Mutating a nanobody against an acyl carrier protein

The target is an acyl carrier protein from Flavilitoribacter nigricans.

Target sequence: MPLGDRYFNHSTMNRPEIAAAVQQIIMDHFKVSSKKFSWNDPLEMLNSDFRILGHLVYLEKLLAQHFGKPIHLIENIGAAHCTASDIVDIIVD

Starting nanobody, numbered sequentially rather than by an antibody scheme: QVQLQESGGGLVQAGGSLRLSCAASGTIDDDYIPGWYRQAPGKEREFVAAILSGGKTIYADSVKGRFTISRDNAKNTVYLQMNSLKPEDTAVYYCAVFRRGAEGPDDGNYWGQGTQVTVSS

Here is the predicted structure of the unmutated complex.
Amino acid sequence: MPLGDRYFNHSTMNRPEIAAAVQQIIMDHFKVSSKKFSWNDPLEMLNSDFRILGHLVYLEKLLAQHFGKPIHLIENIGAAHCTASDIVDIIVD
Amino acid sequence: QVQLQESGGGLVQAGGSLRLSCAASGTIDDDYIPGWYRQAPGKEREFVAAILSGGKTIYADSVKGRFTISRDNAKNTVYLQMNSLKPEDTAVYYCAVFRRGAEGPDDGNYWGQGTQVTVSS
Repeated sequence: MPLGDRYFNHSTMNRPEIAAAVQQIIMDHFKVSSKKFSWNDPLEMLNSDFRILGHLVYLEKLLAQHFGKPIHLIENIGAAHCTASDIVDIIVD
Repeated sequence: QVQLQESGGGLVQAGGSLRLSCAASGTIDDDYIPGWYRQAPGKEREFVAAILSGGKTIYADSVKGRFTISRDNAKNTVYLQMNSLKPEDTAVYYCAVFRRGAEGPDDGNYWGQGTQVTVSS
């Protein structure tokens, strides 16, 4: 069992798979078109509802459900300046 | 369930100060993120400030250095100290708390009714 830690993980996704899931969650649940999506724009530029922290809290819930672990975005990132790339970095560890 | 009541709004001249208070009727423990939002006429409601469970504070760029959010857990109250006020700070100010683990963007979210702040030039 040389991969024991990974064997017991809820997620075995690599970074590109994590990024794809994050993108899809943002696009599907926050009405962000693929044309508008950006890895490096603040989330509020993708959807102005992210100016309200409740929407970022809801995104934390969706990510936690998908990846099977708590995802705490707000503590690691200023709410209005969080990017999709920042979210991937937090999930990768 | 949490009920929020803002107070401390009013009319003030530019350069002046106001202190807003937000009293909560229910417990706002570490699962909640308290904050302040504002809405000027003809604009969308925007984030002003929040305070996290570890005491970290977050501010909108437009208010950094002028506004300070704080909380008193014993009084179950959140404050917004507003200094060096400008006419563009004129808005209805809302206290809000957002509960982690909510089942939707509106679930576990509680808003006050708002208090008017008017900054005259």

The structures and binding effects described here are all computed, not measured.

The first candidate carries G101D and E103D in CDR3, which in silico should leave affinity about unchanged. Position 101 trades a backbone hydrogen bond to target K61 for a salt bridge, and D103 keeps the salt bridge that glutamate made there. A second acid on the same lysine apparently adds little, so the starting design remains the template.

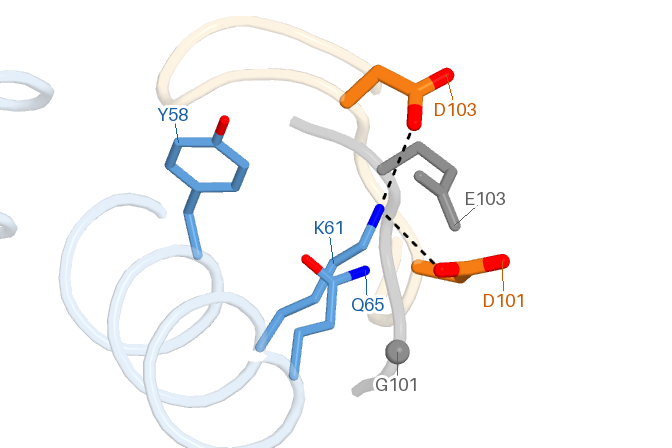
G101D and E103D by target Y58, K61 and Q65, with old side chains gray, new ones orange and target residues blue. Each close-up shows one of several predicted models, with close polar atoms joined by dashes; the discussion ignores those that don't recur across predictions.

With I58N in CDR2 and R100L, G101Q and E103I in CDR3, the nanobody is predicted to bind far less tightly than the template. No reliable pose emerges. In the template, I58 packs on target I74 and G78, R100 pairs with target E60 and E75, and G101 and E103 hold target K61. The cost could come from any of these sites.

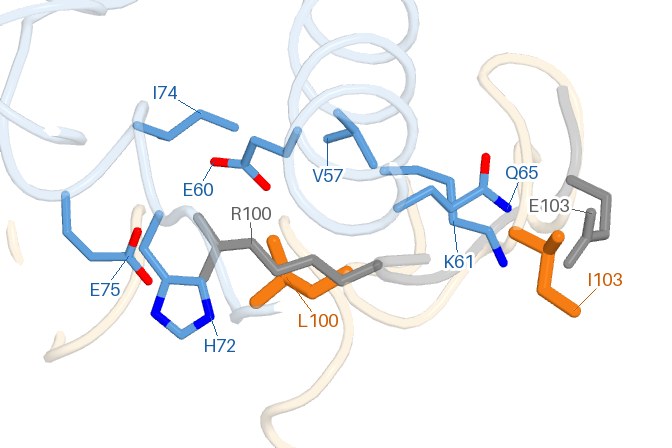
R100L and E103I overlaid on the template's pose, near target E60, K61 and E75.

After R100L alone, the modelled binder holds the target more loosely. It again finds no dependable position. Leucine has neither arginine's charge nor its reach, which plausibly matters beside the target's acidic E60 and E75.

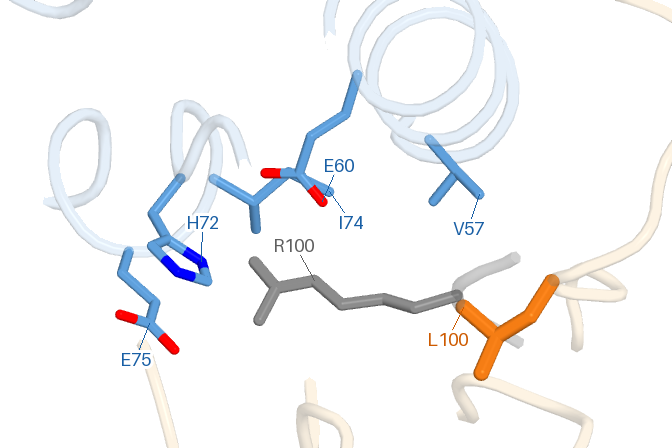
R100L near target V57, E60 and E75.

For predicted binding, I33R in CDR1 together with R100P is highly detrimental. The complex is too uncertain to read. Arginine brings charge to a position that packed on target I74, while proline removes the side chain that reached the target's glutamates and constrains CDR3. Either could hurt.

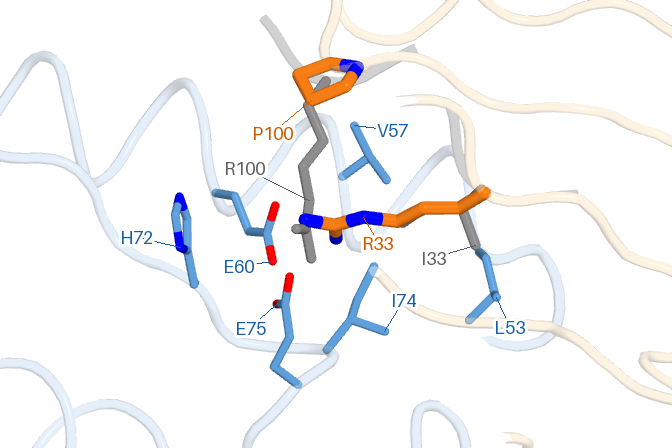
I33R and R100P on the template's pose, near target E60, I74 and E75.

Combining I33V, G55D, G101D and E103P should make little difference to computed affinity. V33 packs on target V57 instead of I74, and CDR2 position 55 stays out of steady contact. P103 swaps the salt bridge to target K61 for a backbone hydrogen bond to target Y58, while D101 pairs with the lysine, perhaps compensating. R100 loses target E75. The template stays as it was.

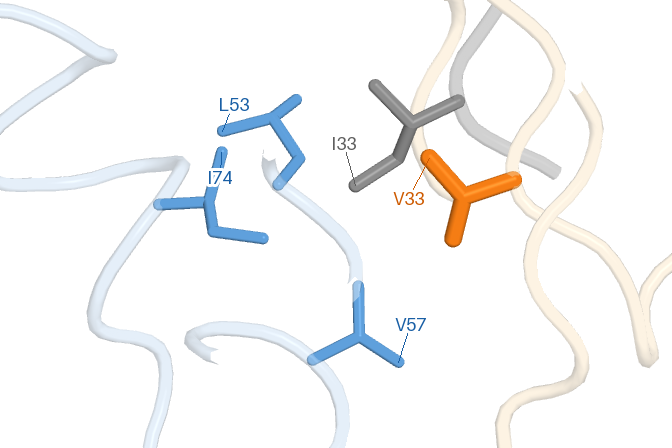
I33V among target L53, V57 and I74.

The candidate with G54R in CDR2 and E103D is predicted to bind about as tightly as the template. Neither glycine nor arginine at 54 makes a steady contact here, and the shorter acid at 103 still reaches target K61. Neither mutation is kept.

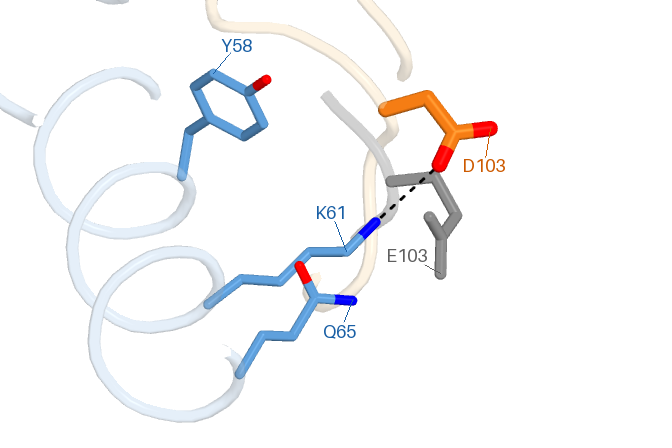
E103D beside target Y58, K61 and Q65.

After I33L, R99G, E103A and P105V, the binder's expected hold is much looser. There is no trustworthy pose. Besides reshaping the side chain against target I74, the set removes a light touch on target V57, the salt bridge to target K61 and the proline lying on target H55 and Y58. Glycine in and proline out may also make CDR3 floppier.

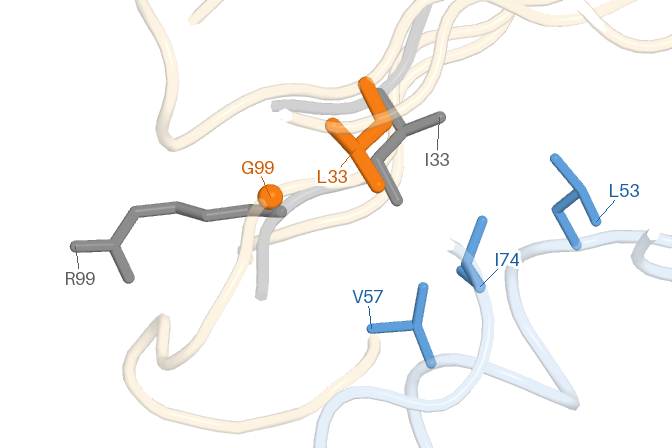
I33L and R99G placed on the template's pose, near target L53, V57 and I74.

The set L52R, I58N, E103N and P105D is strongly detrimental in the prediction. It yields no convincing complex. L52 in CDR2 packed on target I74 and E75, and like I58 and P105 it turns from nonpolar to polar or charged, while position 103 loses its acid. Those packing sites probably suit polar groups poorly, though no single mutation can be blamed.

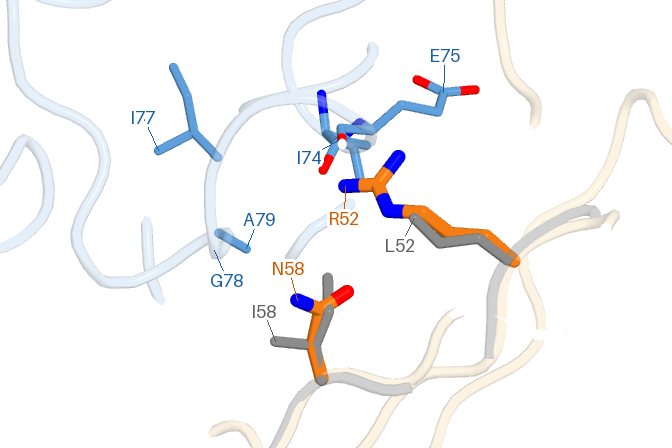
L52R and I58N overlaid on the template's pose, near target I74, E75 and G78.

In silico, Y32F, G101D, E103D and D106T together should raise affinity. Both new aspartates form salt bridges with target K61, but that pair was neutral by itself, which points to Y32F, D106T or the combination. Position 32 in CDR1 has no steady contact before or after. T106 now brushes target H55, and neighboring P105 gains packing on target F30, so this end of CDR3 may sit better. R100 gives up target E75. This candidate becomes the template.

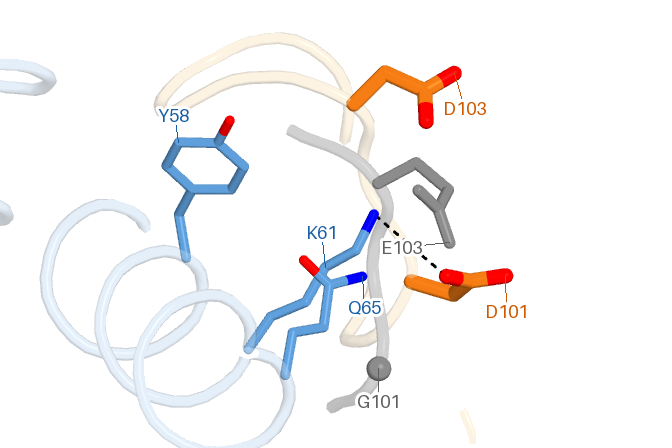
G101D and E103D by target Y58, K61 and Q65.

The F98M and A102D variant is predicted to bind much less tightly than this template. Its placement is unresolved. F98 in CDR3 lay across target I52, L53 and G54, a surface that flexible methionine may cover less well than a flat ring. A102 hydrogen-bonded to target K61 through its backbone, and aspartate there makes three consecutive acids that could repel one another.

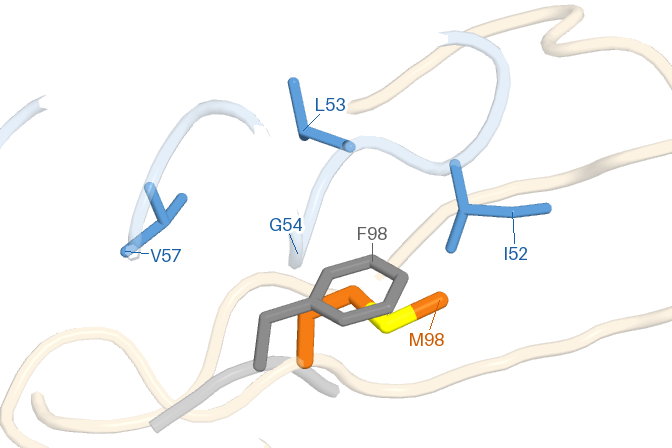
F98M against target I52, L53, G54 and V57.

After I33W, S53W, K56R and G104Y, the modelled grip is far weaker. No pose is credible. In the template, I33 grazes target L53, V57 and I74, S53 grazes target E75, and G104 grazes target Y58, so three large rings may simply not fit. K56R also alters the CDR2 residue that hydrogen-bonds to the backbone of target E75.

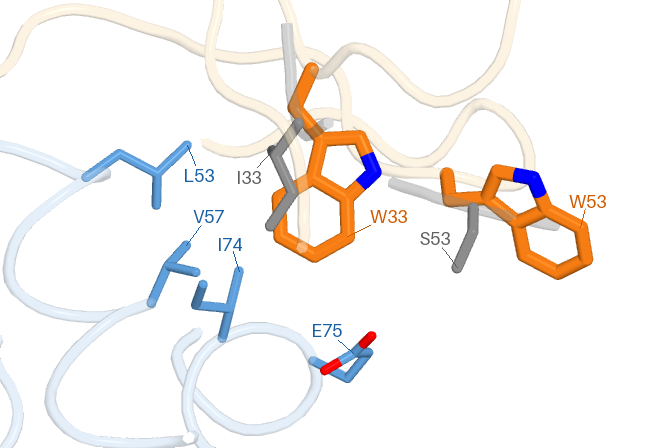
I33W and S53W near target L53, V57, I74 and E75.

As far as predicted binding goes, I33F, L52P, F98Y and A102T are very damaging together. The new contacts cannot be assigned with confidence. Proline replaces the leucine on target I74 and E75, a ring enters position 33, a hydroxyl is added over target I52 and L53, and a branched residue occupies the backbone contact with target K61. Crowding and loop distortion are both possible.

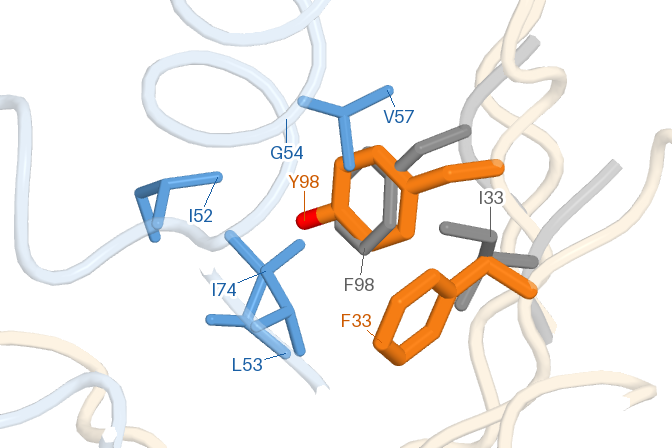
I33F and F98Y near target I52, L53, V57 and I74.

The pair I33Y and F98Y should sharply lower computed affinity. Y33 goes from isoleucine's light contacts to packing on target V57, and Y98 covers target I52, L53 and G54 as phenylalanine did. Meanwhile R100 loses both its packing on target V57 and its salt bridge to target E60. The ring at 33 may displace the arginine, although the hydroxyl at 98 could also be costly.

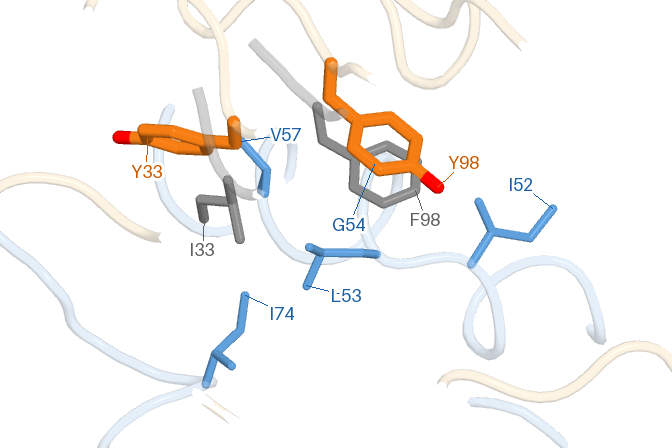
I33Y and F98Y beside target I52, L53, G54, V57 and I74.

With I58V and D103I, the candidate is expected to bind far less tightly. V58 still skims target I74 but no longer target A79. I103 exchanges the salt bridge to target K61 for a backbone hydrogen bond to target Y58, and framework Y37 stops packing on target I52. Proline made the same exchange at 103 in a neutral candidate, so the lost charge is unlikely to be the whole explanation.

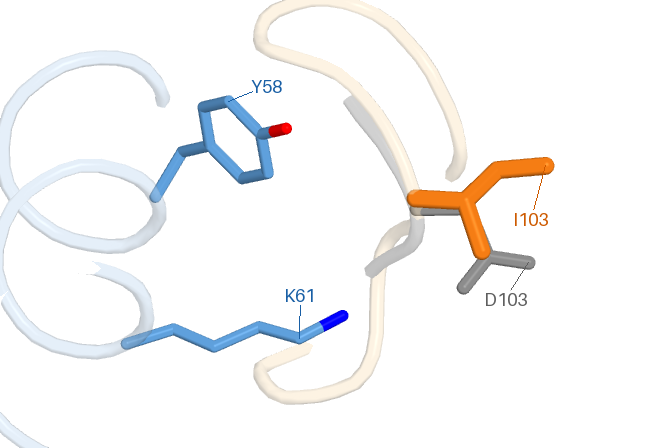
D103I beside target Y58 and K61.

After G54R and R99D, the binder is predicted to hold the target more tightly. Where glycine made no steady contact, R54 packs on target H72 and forms a salt bridge with target E75, the acid R100 had released. D99 only grazes target V57, as arginine did, and R100 loses its salt bridge to target E60. The new CDR2 contacts are a plausible source of the gain, but G54R made none in its earlier setting, so R99D or the changed template may matter. Both mutations enter the template.

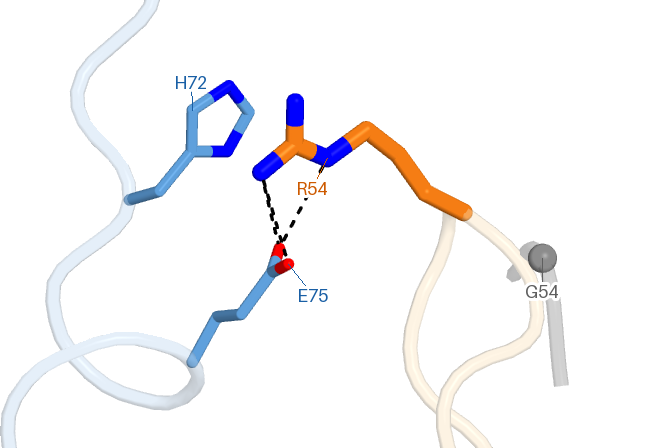
G54R with target H72 and E75.

T57R in CDR2 is beneficial for modelled binding. Neither threonine nor arginine touches the target steadily, so the contacts do not explain the gain. The mutation is carried forward.

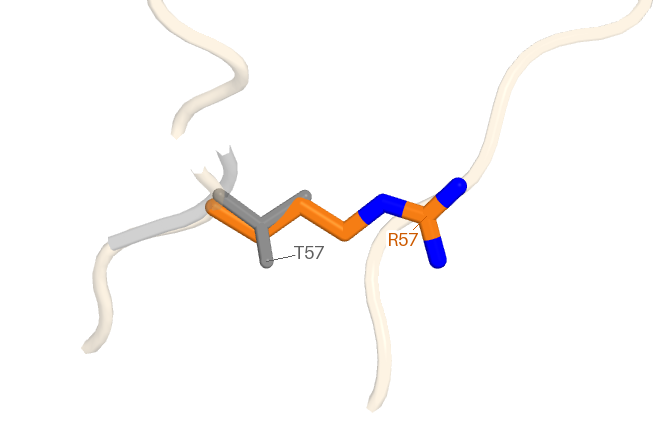
T57R, with no target residue close enough to draw.

In silico, G104A with P105S should lower affinity greatly. Alanine brushes target Y58 much as glycine did. Proline packed on target F30, H55 and Y58 and made a backbone hydrogen bond to that histidine, whereas serine keeps only the tyrosine. Losing a rigid, nonpolar ring among aromatics is the likely cost, though alanine may also strain the loop. R100 regains target E60 without rescuing the candidate.

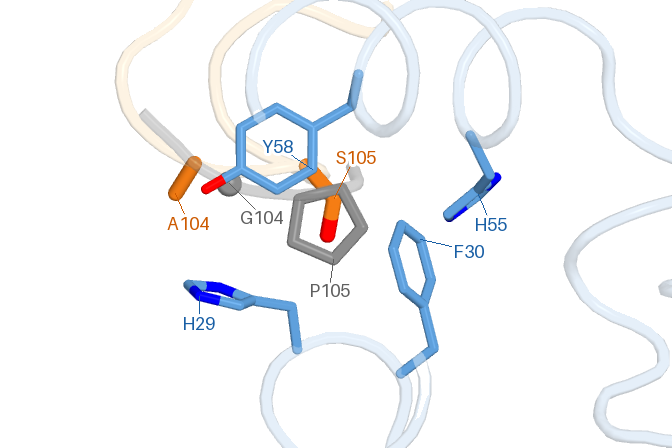
G104A and P105S by target H29, F30, H55 and Y58.

The best design is therefore the template carrying Y32F, G54R, T57R, R99D, G101D, E103D and D106T. It has a confidently modelled interface and is predicted to bind far better than the start.

Final sequence: QVQLQESGGGLVQAGGSLRLSCAASGTIDDDFIPGWYRQAPGKEREFVAAILSRGKRIYADSVKGRFTISRDNAKNTVYLQMNSLKPEDTAVYYCAVFDRDADGPTDGNYWGQGTQVTVSS

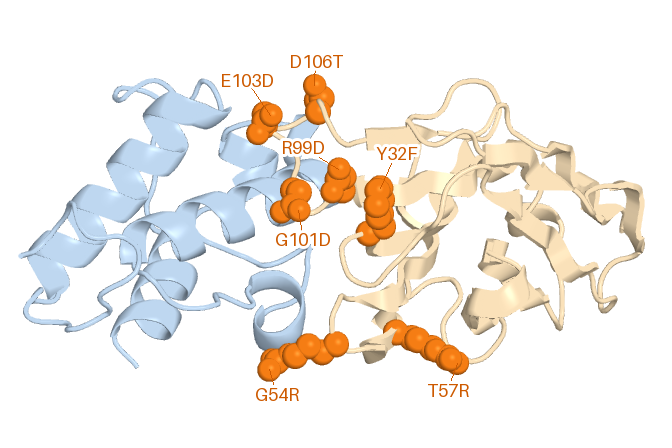
The final complex, with the target pale blue, the binder pale orange and side chains that differ from the start as orange spheres.

The predictions favor a binder that covers the target's I52, L53 and G54 patch with aromatics, supplied by F98 and framework Y37, F47 and W111. They favor a modest aliphatic side chain at 33 against target V57, leucine at 52 on target I74, and proline at 105 among target F30, H55 and Y58. Around this core, R54 meets target H72 and E75, K56 bonds to that glutamate's backbone, and framework E44 pairs with target R51. Target K61 takes an acid at 103 and backbone hydrogen bonds from 101 and 102. Arginine is preferred to leucine at 100, even though it ends up packing on target V57 without its original salt bridges, and to threonine at 57 for reasons unseen.

The predictions argue against large or charged residues at 33 and against replacing L52, I58, F98 or P105, with the caution that all these changes came alongside others. Adding a salt bridge does not reliably improve predicted binding, and the best candidates preserve the nonpolar core while adjusting its edges.